# Mutating a minibinder against a Pseudomonas transcriptional regulator

Target, a Pseudomonas transcriptional regulator or one domain of it: MQTTLKSAAELGELIRRARKAQNIRQDDAAGSIGVSENFLGKVERGSESVQWGKLFQVLDGLGLRLIVDLPDEVEKLPGEPEA

Starting minibinder, 79 residues: SHLIPFGKGKGRNFVIPMRDDVPYSAAFLGFLINMLRYYKREAKKDPNFPERDYEMLKAMLKRVIARRKAAAAAEAAAQ

Predicted complex (target, then binder):
């Protein structure tokens, strides 16, 4: 299942929903992932000033993957005519 | 399209469309800039770092930001 994201608030909401879908309490998830409950709470509330290393720990711990979808025209960077 | 995955999850994919026609807020663009900075810092630690993916993300993010600046300047000039 893919979900399109356009804001940190949407990302946080989906992380929270993914955690709840696995029936994991916020404090238990934070402990298992290795981050503070306060940090996980900030992420779930959509903070834009979070440490990305820890954010990726949250994603990995919940079995989530962030995908950036680039248009074909960007795949041909300026000055780089190779595929 | 070209998909750049972050993380090793096998369950759910969260997709960020990096296209000119998506109306990102300034705050979310700042969030993505910080992601890019983190991604670049990991390059110093990983000989298998996908440099091409990084350059593509950087180029597209710069274009999105430049487009928003141009639109804001045009709006200001119209007033």
């Amino acid at each position: 299942m893919q979900t399109t994201l356009k804001s940190a608030a949407e990302l946080g909401e989906l992380i929270r929903r993914a955690r709840k879908a696995q029936n994991i309490r916020q404090d238990d998830a934070a402990g298992s992932i290795g981050v503070s409950e306060n940090f996980l709470g900030k992420v779930e509330r959509g903070s834009e000033s979070v440490q990305w290393g820890k954010l990726f720990q949250v994603l990995d711990g919940l079995g989530l993957r962030l995908i950036v979808d680039l248009p074909d025209e960007v795949e041909k960077l300026p000055g780089e005519p190779e595929a | 399209s070209h998909l750049i995955p972050f993380g090793k999850g096998k369950g759910r994919n969260f997709v960020i469309p990096m296209r000119d026609d998506v109306p990102y807020s300034a705050a979310f663009l700042g969030f993505l800039i910080n992601m890019l900075r983190y991604y670049k810092r990991e390059a110093k630690k990983d000989p298998n770092f996908p440099e091409r993916d990084y350059e593509m993300l950087k180029a597209m993010l710069k274009r999105v930001i430049a487009r928003r600046k141009a639109a804001a300047a045009a709006e200001a000039a119209a007033q």

The binder meets the target with two strands and two helices. Its strands pair with the target strand running from Arg65 to Leu70, and the second also pairs with the target's N-terminal strand. Its first helix lies against a largely hydrophobic surface around target Trp52 and Phe56, while its second covers target Leu70, Pro71 and Val74.

All structures and binding changes here are computational predictions, not observations. Each candidate is made from, and compared with, the working design, the best sequence up to that point.

## A27N

A27N leaves predicted binding about the same, and is not kept. Alanine and asparagine at this first-helix position both rest against target Glu48, so the added amide appears to offer little.

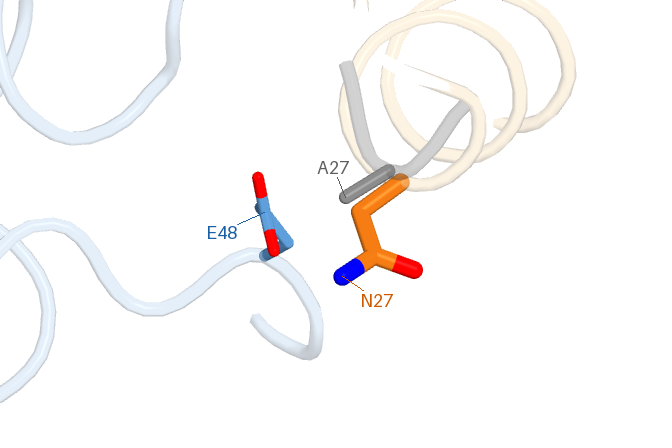
A27N beside target Glu48, with the old side chain in gray, the new one in orange and target residues in blue. Throughout, dashed lines are the polar contacts of just the one model drawn; the text counts only contacts that most of the models share.

## M60D

With M60D, the candidate is predicted to bind worse. Met60, on the binder's second helix, covers target Leu70, Pro71 and Val74. The mutant cannot be placed reliably, but a short, charged aspartate is probably a poor match for that nonpolar patch.

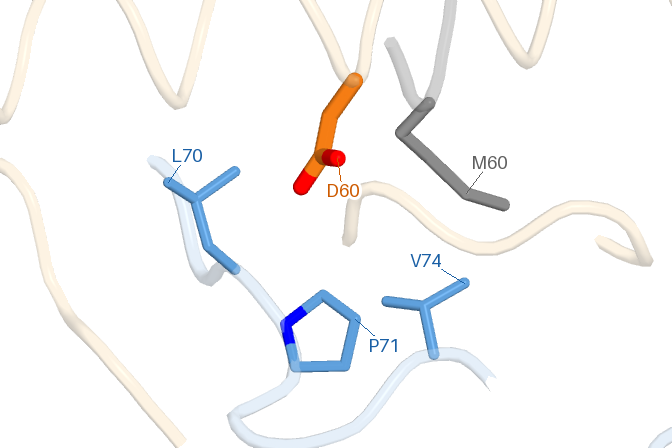
M60D with target Leu70, Pro71 and Val74.

## R12T, N34D and Y39L

The candidate combining R12T, N34D and Y39L is predicted to bind better and becomes the working design. On the binder's second strand, Thr12 keeps the backbone hydrogen bond to target Arg65, adds one to Gly63 and meets Met1 and Leu64. Threonine's branched side chain generally suits strands.

On the binder's first helix, position 34 still only grazes target Glu48 and Trp52, while Leu39 brushes target Phe56 where tyrosine had no stable partner. Position 12 changes its contacts most, but the credit cannot be divided among the mutations.

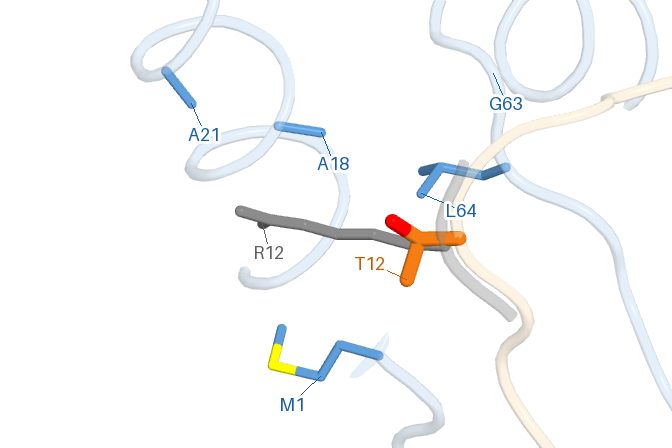
R12T with target Met1, Ala18, Ala21, Gly63 and Leu64.

## V15N

Predicted binding is worse with V15N. This second-strand position keeps its backbone bonds to target Thr3 and Leu5 and its contact with Ile67, but loses Gln2. Asparagine favors strands less than valine does, which may add to the cost.

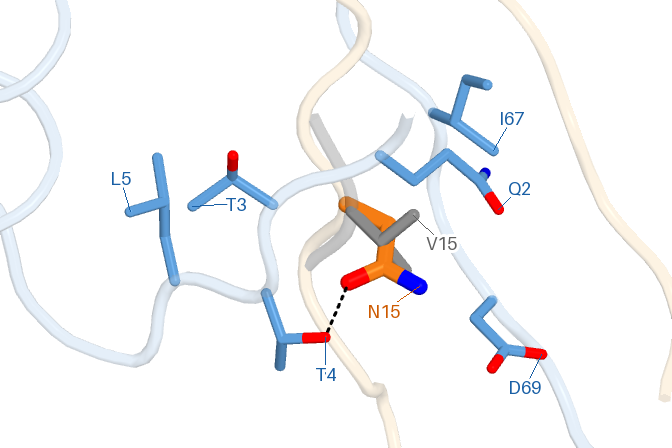
V15N among target Gln2 to Leu5, Ile67 and Asp69.

## S1I

The S1I candidate is predicted to bind worse. The binder's terminal serine only skims target Asp69, Leu70 and Asp72, whereas isoleucine makes a backbone hydrogen bond to Asp72. Elsewhere, contacts come and go, with binder Phe6 losing its packing against target Leu66. The local contacts do not explain the decline.

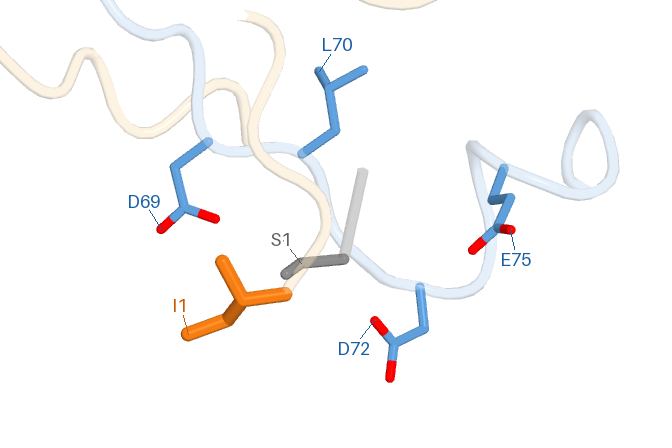
S1I near target Asp69, Leu70, Asp72 and Glu75.

## F14G

F14G gives a candidate predicted to bind better, and is carried forward. Binder Phe14, on the second strand, sits among target residues including Leu5, Leu11, Leu14 and Leu64. Glycine gives up all that packing and retains just the backbone bonds to target Arg65 and Ile67.

Removing a buried ring usually carries a cost, and the contacts do not account for this gain. One possibility is that the ring crowds the paired strands.

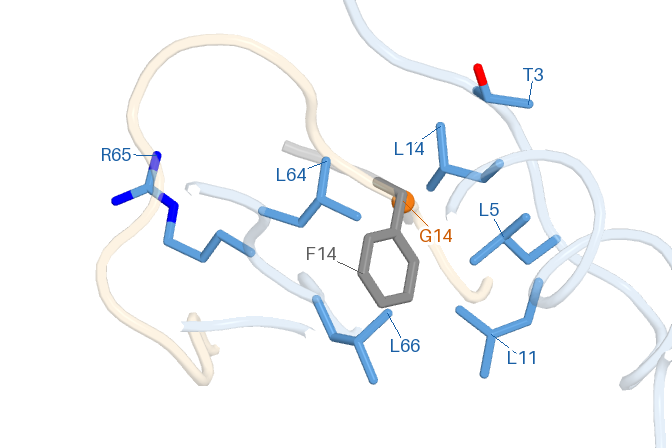
F14G with target residues including Leu5, Leu11, Leu14 and Leu64.

## F31Q

F31Q makes predicted binding worse. From the binder's first helix, Phe31 reaches target Ala8, Leu11, Glu48, Trp52 and Leu55. Glutamine keeps the Glu48 contact and the backbone bond to Trp52, and adds a hydrogen bond to the backbone of target Ser47. That polar bond apparently cannot replace the ring's hydrophobic packing.

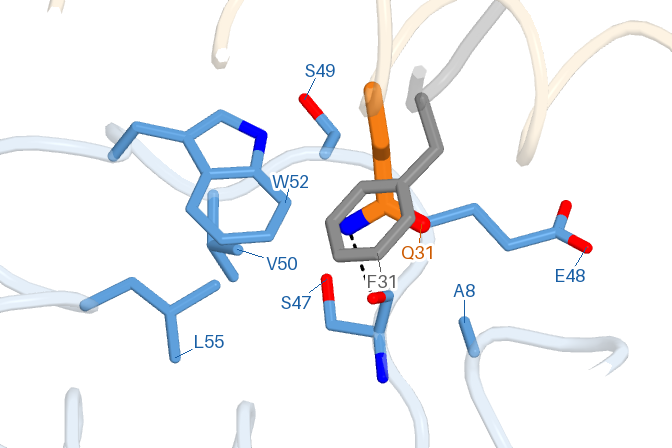
F31Q with target residues including Ala8, Ser47, Glu48, Trp52 and Leu55.

## T12N, I16W and M35V

Carrying T12N, I16W and M35V together, the binder is predicted to bind far worse. In the working design, Thr12 and Ile16 pair with the target strand at Arg65, Ile67 and Asp69, while binder Met35 touches target Trp52 and Phe56. No dependable pose emerges for the candidate. A bulky tryptophan could disrupt the strand pairing, but no single mutation can be blamed.

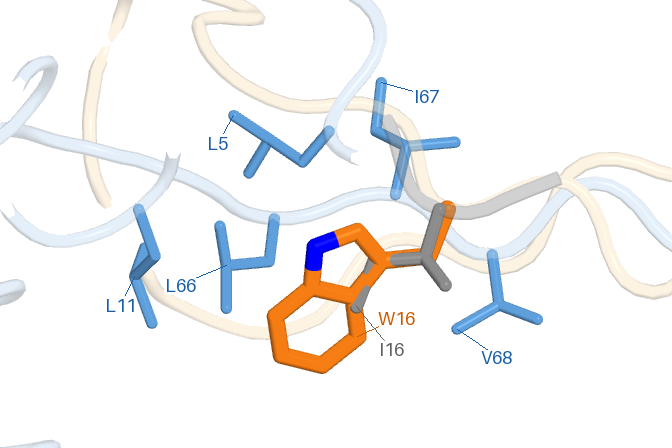
I16W with target Leu5, Leu11 and Leu66 to Val68.

## F6Q

The prediction for F6Q is far worse binding. Phe6, on the binder's first strand, lies against target Phe56 and Val68 and pairs with the backbone of Leu66. Glutamine merely grazes target Arg65. The binder shifts, and its first two residues lose hydrogen bonds to target Asp69, Leu70 and Asp72, suggesting that the ring anchors the whole strand.

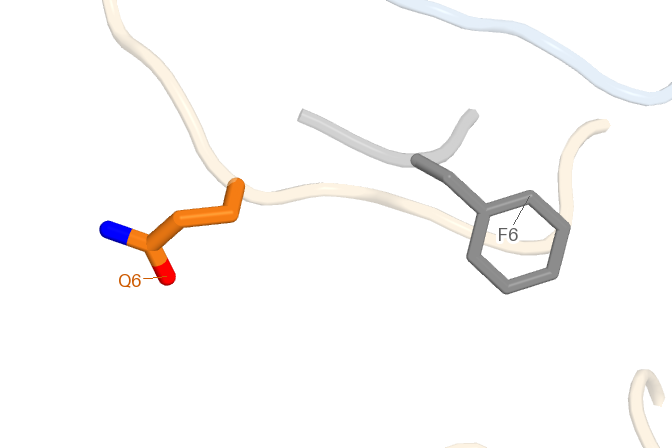
F6Q, with the old binder overlaid on the new pose and no target residue near enough to draw.

## L57N

L57N yields a candidate predicted to bind worse. Leu57, on the binder's second helix, contacts target Val68, while asparagine finds no lasting partner. Among other rearrangements, binder Met56 loses target Leu70. Leucine probably helps seat this helix on the nonpolar face of the target strand.

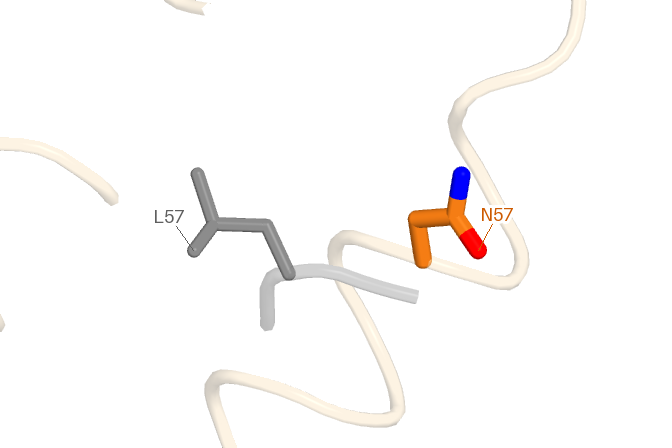
L57N, with the old binder overlaid on the new pose and no target residue within drawing range.

## F28Y

Predicted binding is essentially unchanged by F28Y, so phenylalanine stays. Either ring at this first-helix position lies along target Lys6, Ser7 and Ala8. Tyrosine adds a hydrogen bond to the backbone of target Leu5, which may only repay the cost of taking its hydroxyl out of water.

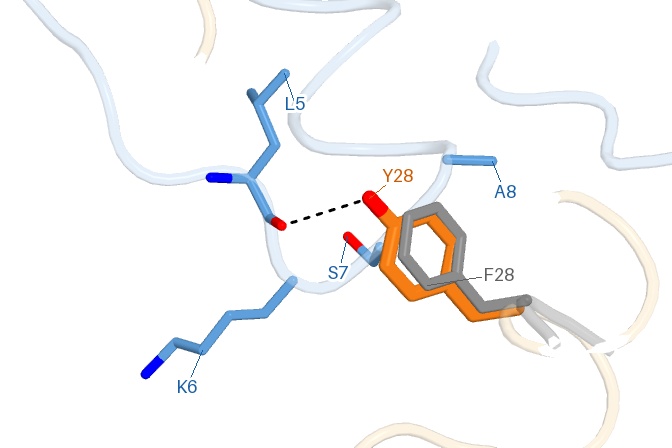
F28Y beside target Leu5, Lys6, Ser7 and Ala8.

## L61E

With L61E, the candidate is predicted to bind far better, and it becomes the working design. Neither leucine nor glutamate at this second-helix position holds a stable contact with the target. Small shifts appear elsewhere: binder Val15 gains target Ile67, and binder Leu39 replaces Met35 against target Phe56.

These shifts do not clearly explain so large a gain. Glutamate may act indirectly, by favoring a helix arrangement that fits the target.

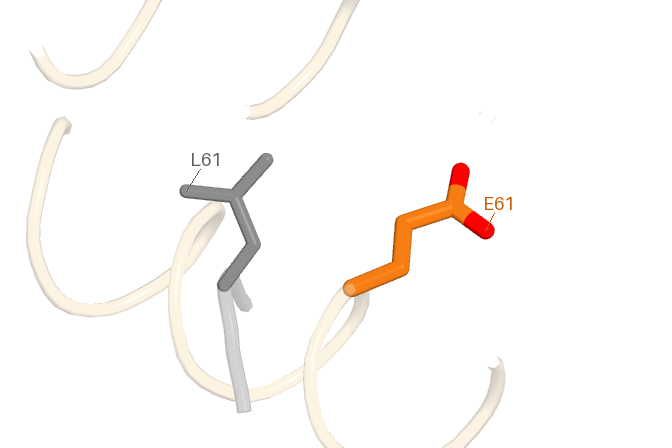
L61E, with no target residue close enough to show.

## H2F

H2F is predicted to make binding worse. Both residues at this first-strand position pair with and lean against target Leu70, but the backbone hydrogen bond to target Asp72 disappears with phenylalanine. Polar histidine may be better suited to this acidic neighborhood.

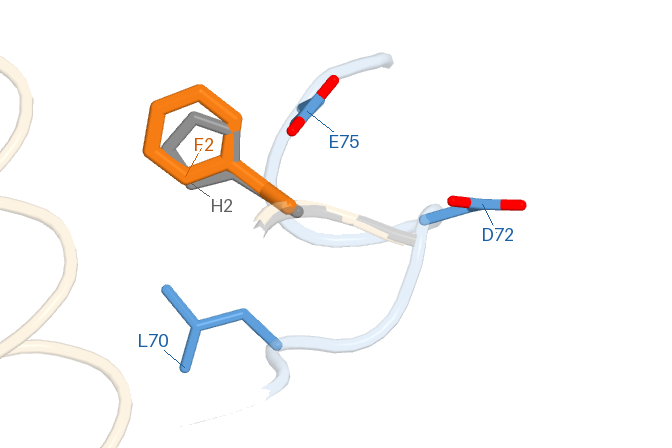
H2F with target Leu70, Asp72 and Glu75.

## F31T, Y38V and M60F

Together, F31T, Y38V and M60F give far worse predicted binding. Binder Thr31 bonds to the backbone of target Glu48 but no longer reaches Ala8, Leu11 or Leu55. Binder Val38 keeps target Phe56 and loses Trp52 and Gly53, while binder Phe60 covers the same patch as methionine did. Removing both aromatic rings from the first helix is a plausible cause, though the effects are not separated.

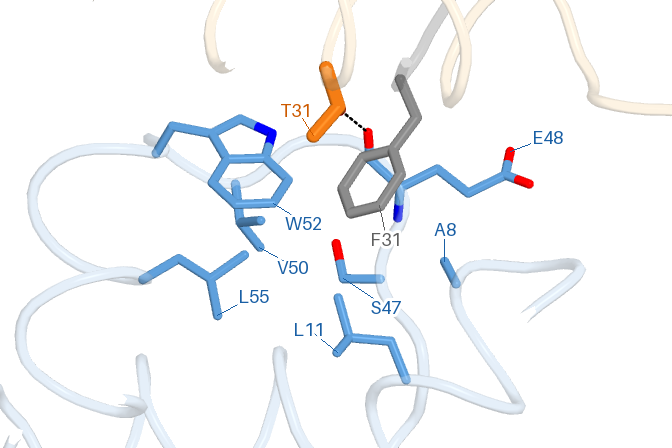
F31T with target residues including Ala8, Leu11, Glu48, Trp52 and Leu55.

## M35W

The M35W candidate is predicted to bind far worse. Met35, on the binder's first helix, touches target Trp52, and tryptophan extends to target Leu66 and Val68 as well. Touching more does not ensure a good fit: the rigid ring may crowd a space that flexible methionine fills comfortably.

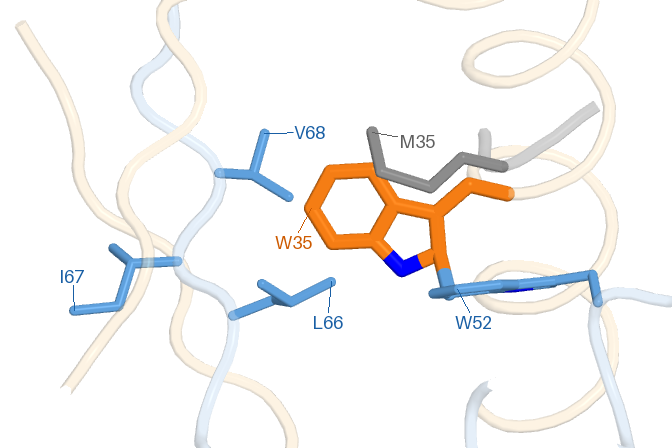
M35W with target Trp52, Leu66, Ile67 and Val68.

## K8W

K8W makes no appreciable difference to predicted binding and is set aside. Lys8, in a binder loop, bonds through its backbone to target Asp60, which tryptophan hardly reaches. Gains elsewhere, including a salt bridge from binder Arg52 to target Glu75, may compensate.

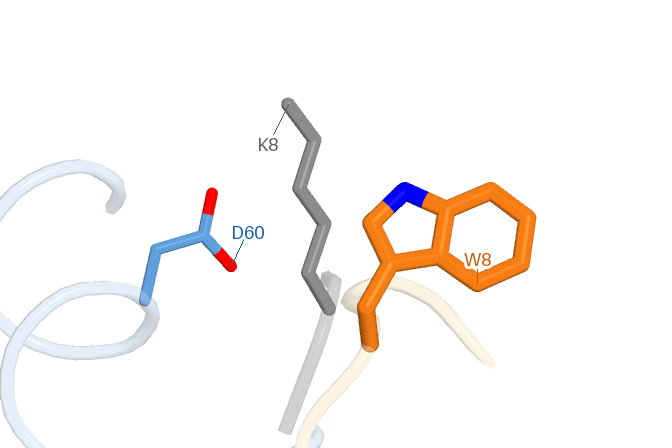
K8W beside target Asp60.

## I16P

Binding is predicted to be far worse with I16P. Binder Ile16 forms backbone hydrogen bonds with target Ile67 and Asp69. Proline touches target Thr4 and Leu5 but loses that pairing, and binder Asn13 loses its bonds to target Met1, Thr3 and Arg65. With no amide hydrogen and a constrained backbone, proline probably disturbs much of the second strand.

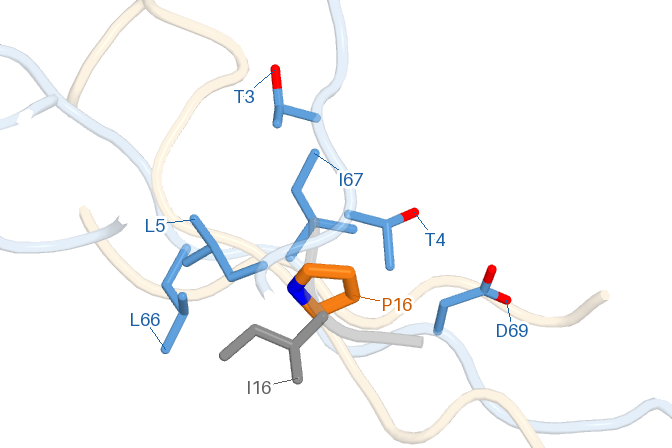
I16P with target Thr3 to Leu5, Leu66, Ile67 and Asp69.

## S1W, V15N and Y38V

The candidate with S1W, V15N and Y38V is predicted to bind far worse. Its position on the target is too uncertain to read new contacts. The mutations put at risk the bonds from binder Ser1 to target Asp69 and Asp72, the strand packing of binder Val15, and the fit of binder Tyr38 over target Trp52, Gly53 and Phe56. V15N alone is unfavorable in an earlier background, so it likely contributes.

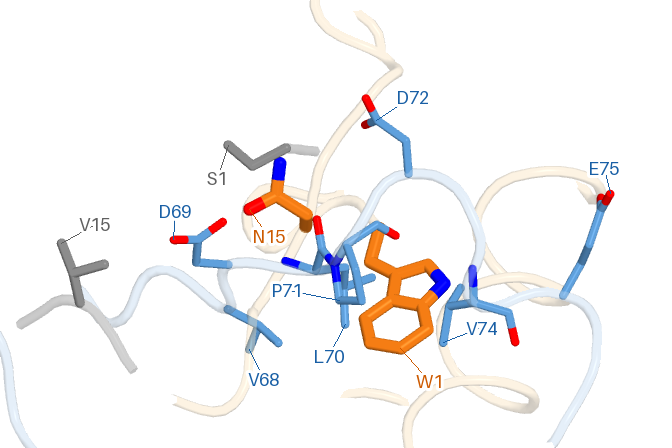
V15N and S1W, overlaid on the earlier design's pose, with target Val68 to Asp72, Val74 and Glu75.

## G11N, F31L and R63E

Combining G11N, F31L and R63E leads to worse predicted binding. Binder Asn11, in a loop, keeps glycine's backbone bond to target Met1. Binder Leu31 holds target Glu48 and Trp52 but loses Ala8, Leu11 and Leu55. On the second helix, position 63 gives up only faint contact with target Val74 and Leu77. The lost packing at binder position 31 echoes F31Q and is a likely contributor, although it is not isolated here.

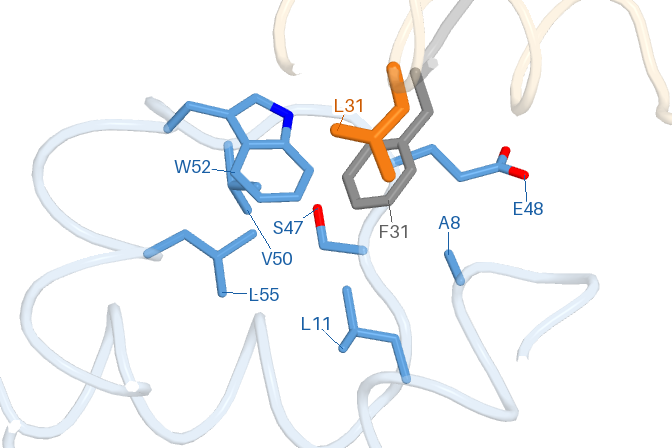
F31L with target residues including Ala8, Leu11, Glu48, Trp52 and Leu55.

## The final design

The best design is the L61E candidate: SHLIPFGKGKGTNGVIPMRDDVPYSAAFLGFLIDMLRYLKREAKKDPNFPERDYEMLKAMEKRVIARRKAAAAAEAAAQ

It carries R12T, F14G, N34D, Y39L and L61E. It is predicted to bind far better than the starting design, with a confidently modelled interface.

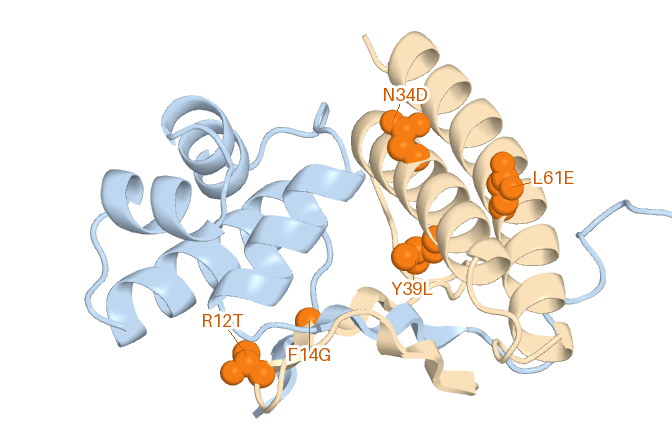
The final complex, with the target in pale blue, the binder in pale orange and side chains that differ from the start as orange spheres.

## What this target wants from a binder

The predictions favor two binder strands paired with target Arg65 to Leu70, with the second also joined to the target's N-terminal strand. On the binder, that means strand-friendly residues such as Val15 and Ile16, an aromatic anchor at Phe6, and polar Ser1 and His2 near target Asp69 and Asp72. At binder position 14, glycine is preferred to phenylalanine.

On the binder's first helix, they favor aromatic Phe31 and flexible Met35 against the surface around target Trp52, probably supported by binder Tyr38. Position 28 accepts phenylalanine or tyrosine. The second helix does best with hydrophobic Leu57 and Met60 facing the target, and with glutamate at position 61, outside the direct interface.

The changes to avoid are polar replacements at binder positions 6, 31, 57 and 60, asparagine at 15, proline at 16 and tryptophan at 35. An extra contact or hydrogen bond does not by itself improve predicted binding, so preserve the strand pairing and hydrophobic anchors first, then explore the positions around them.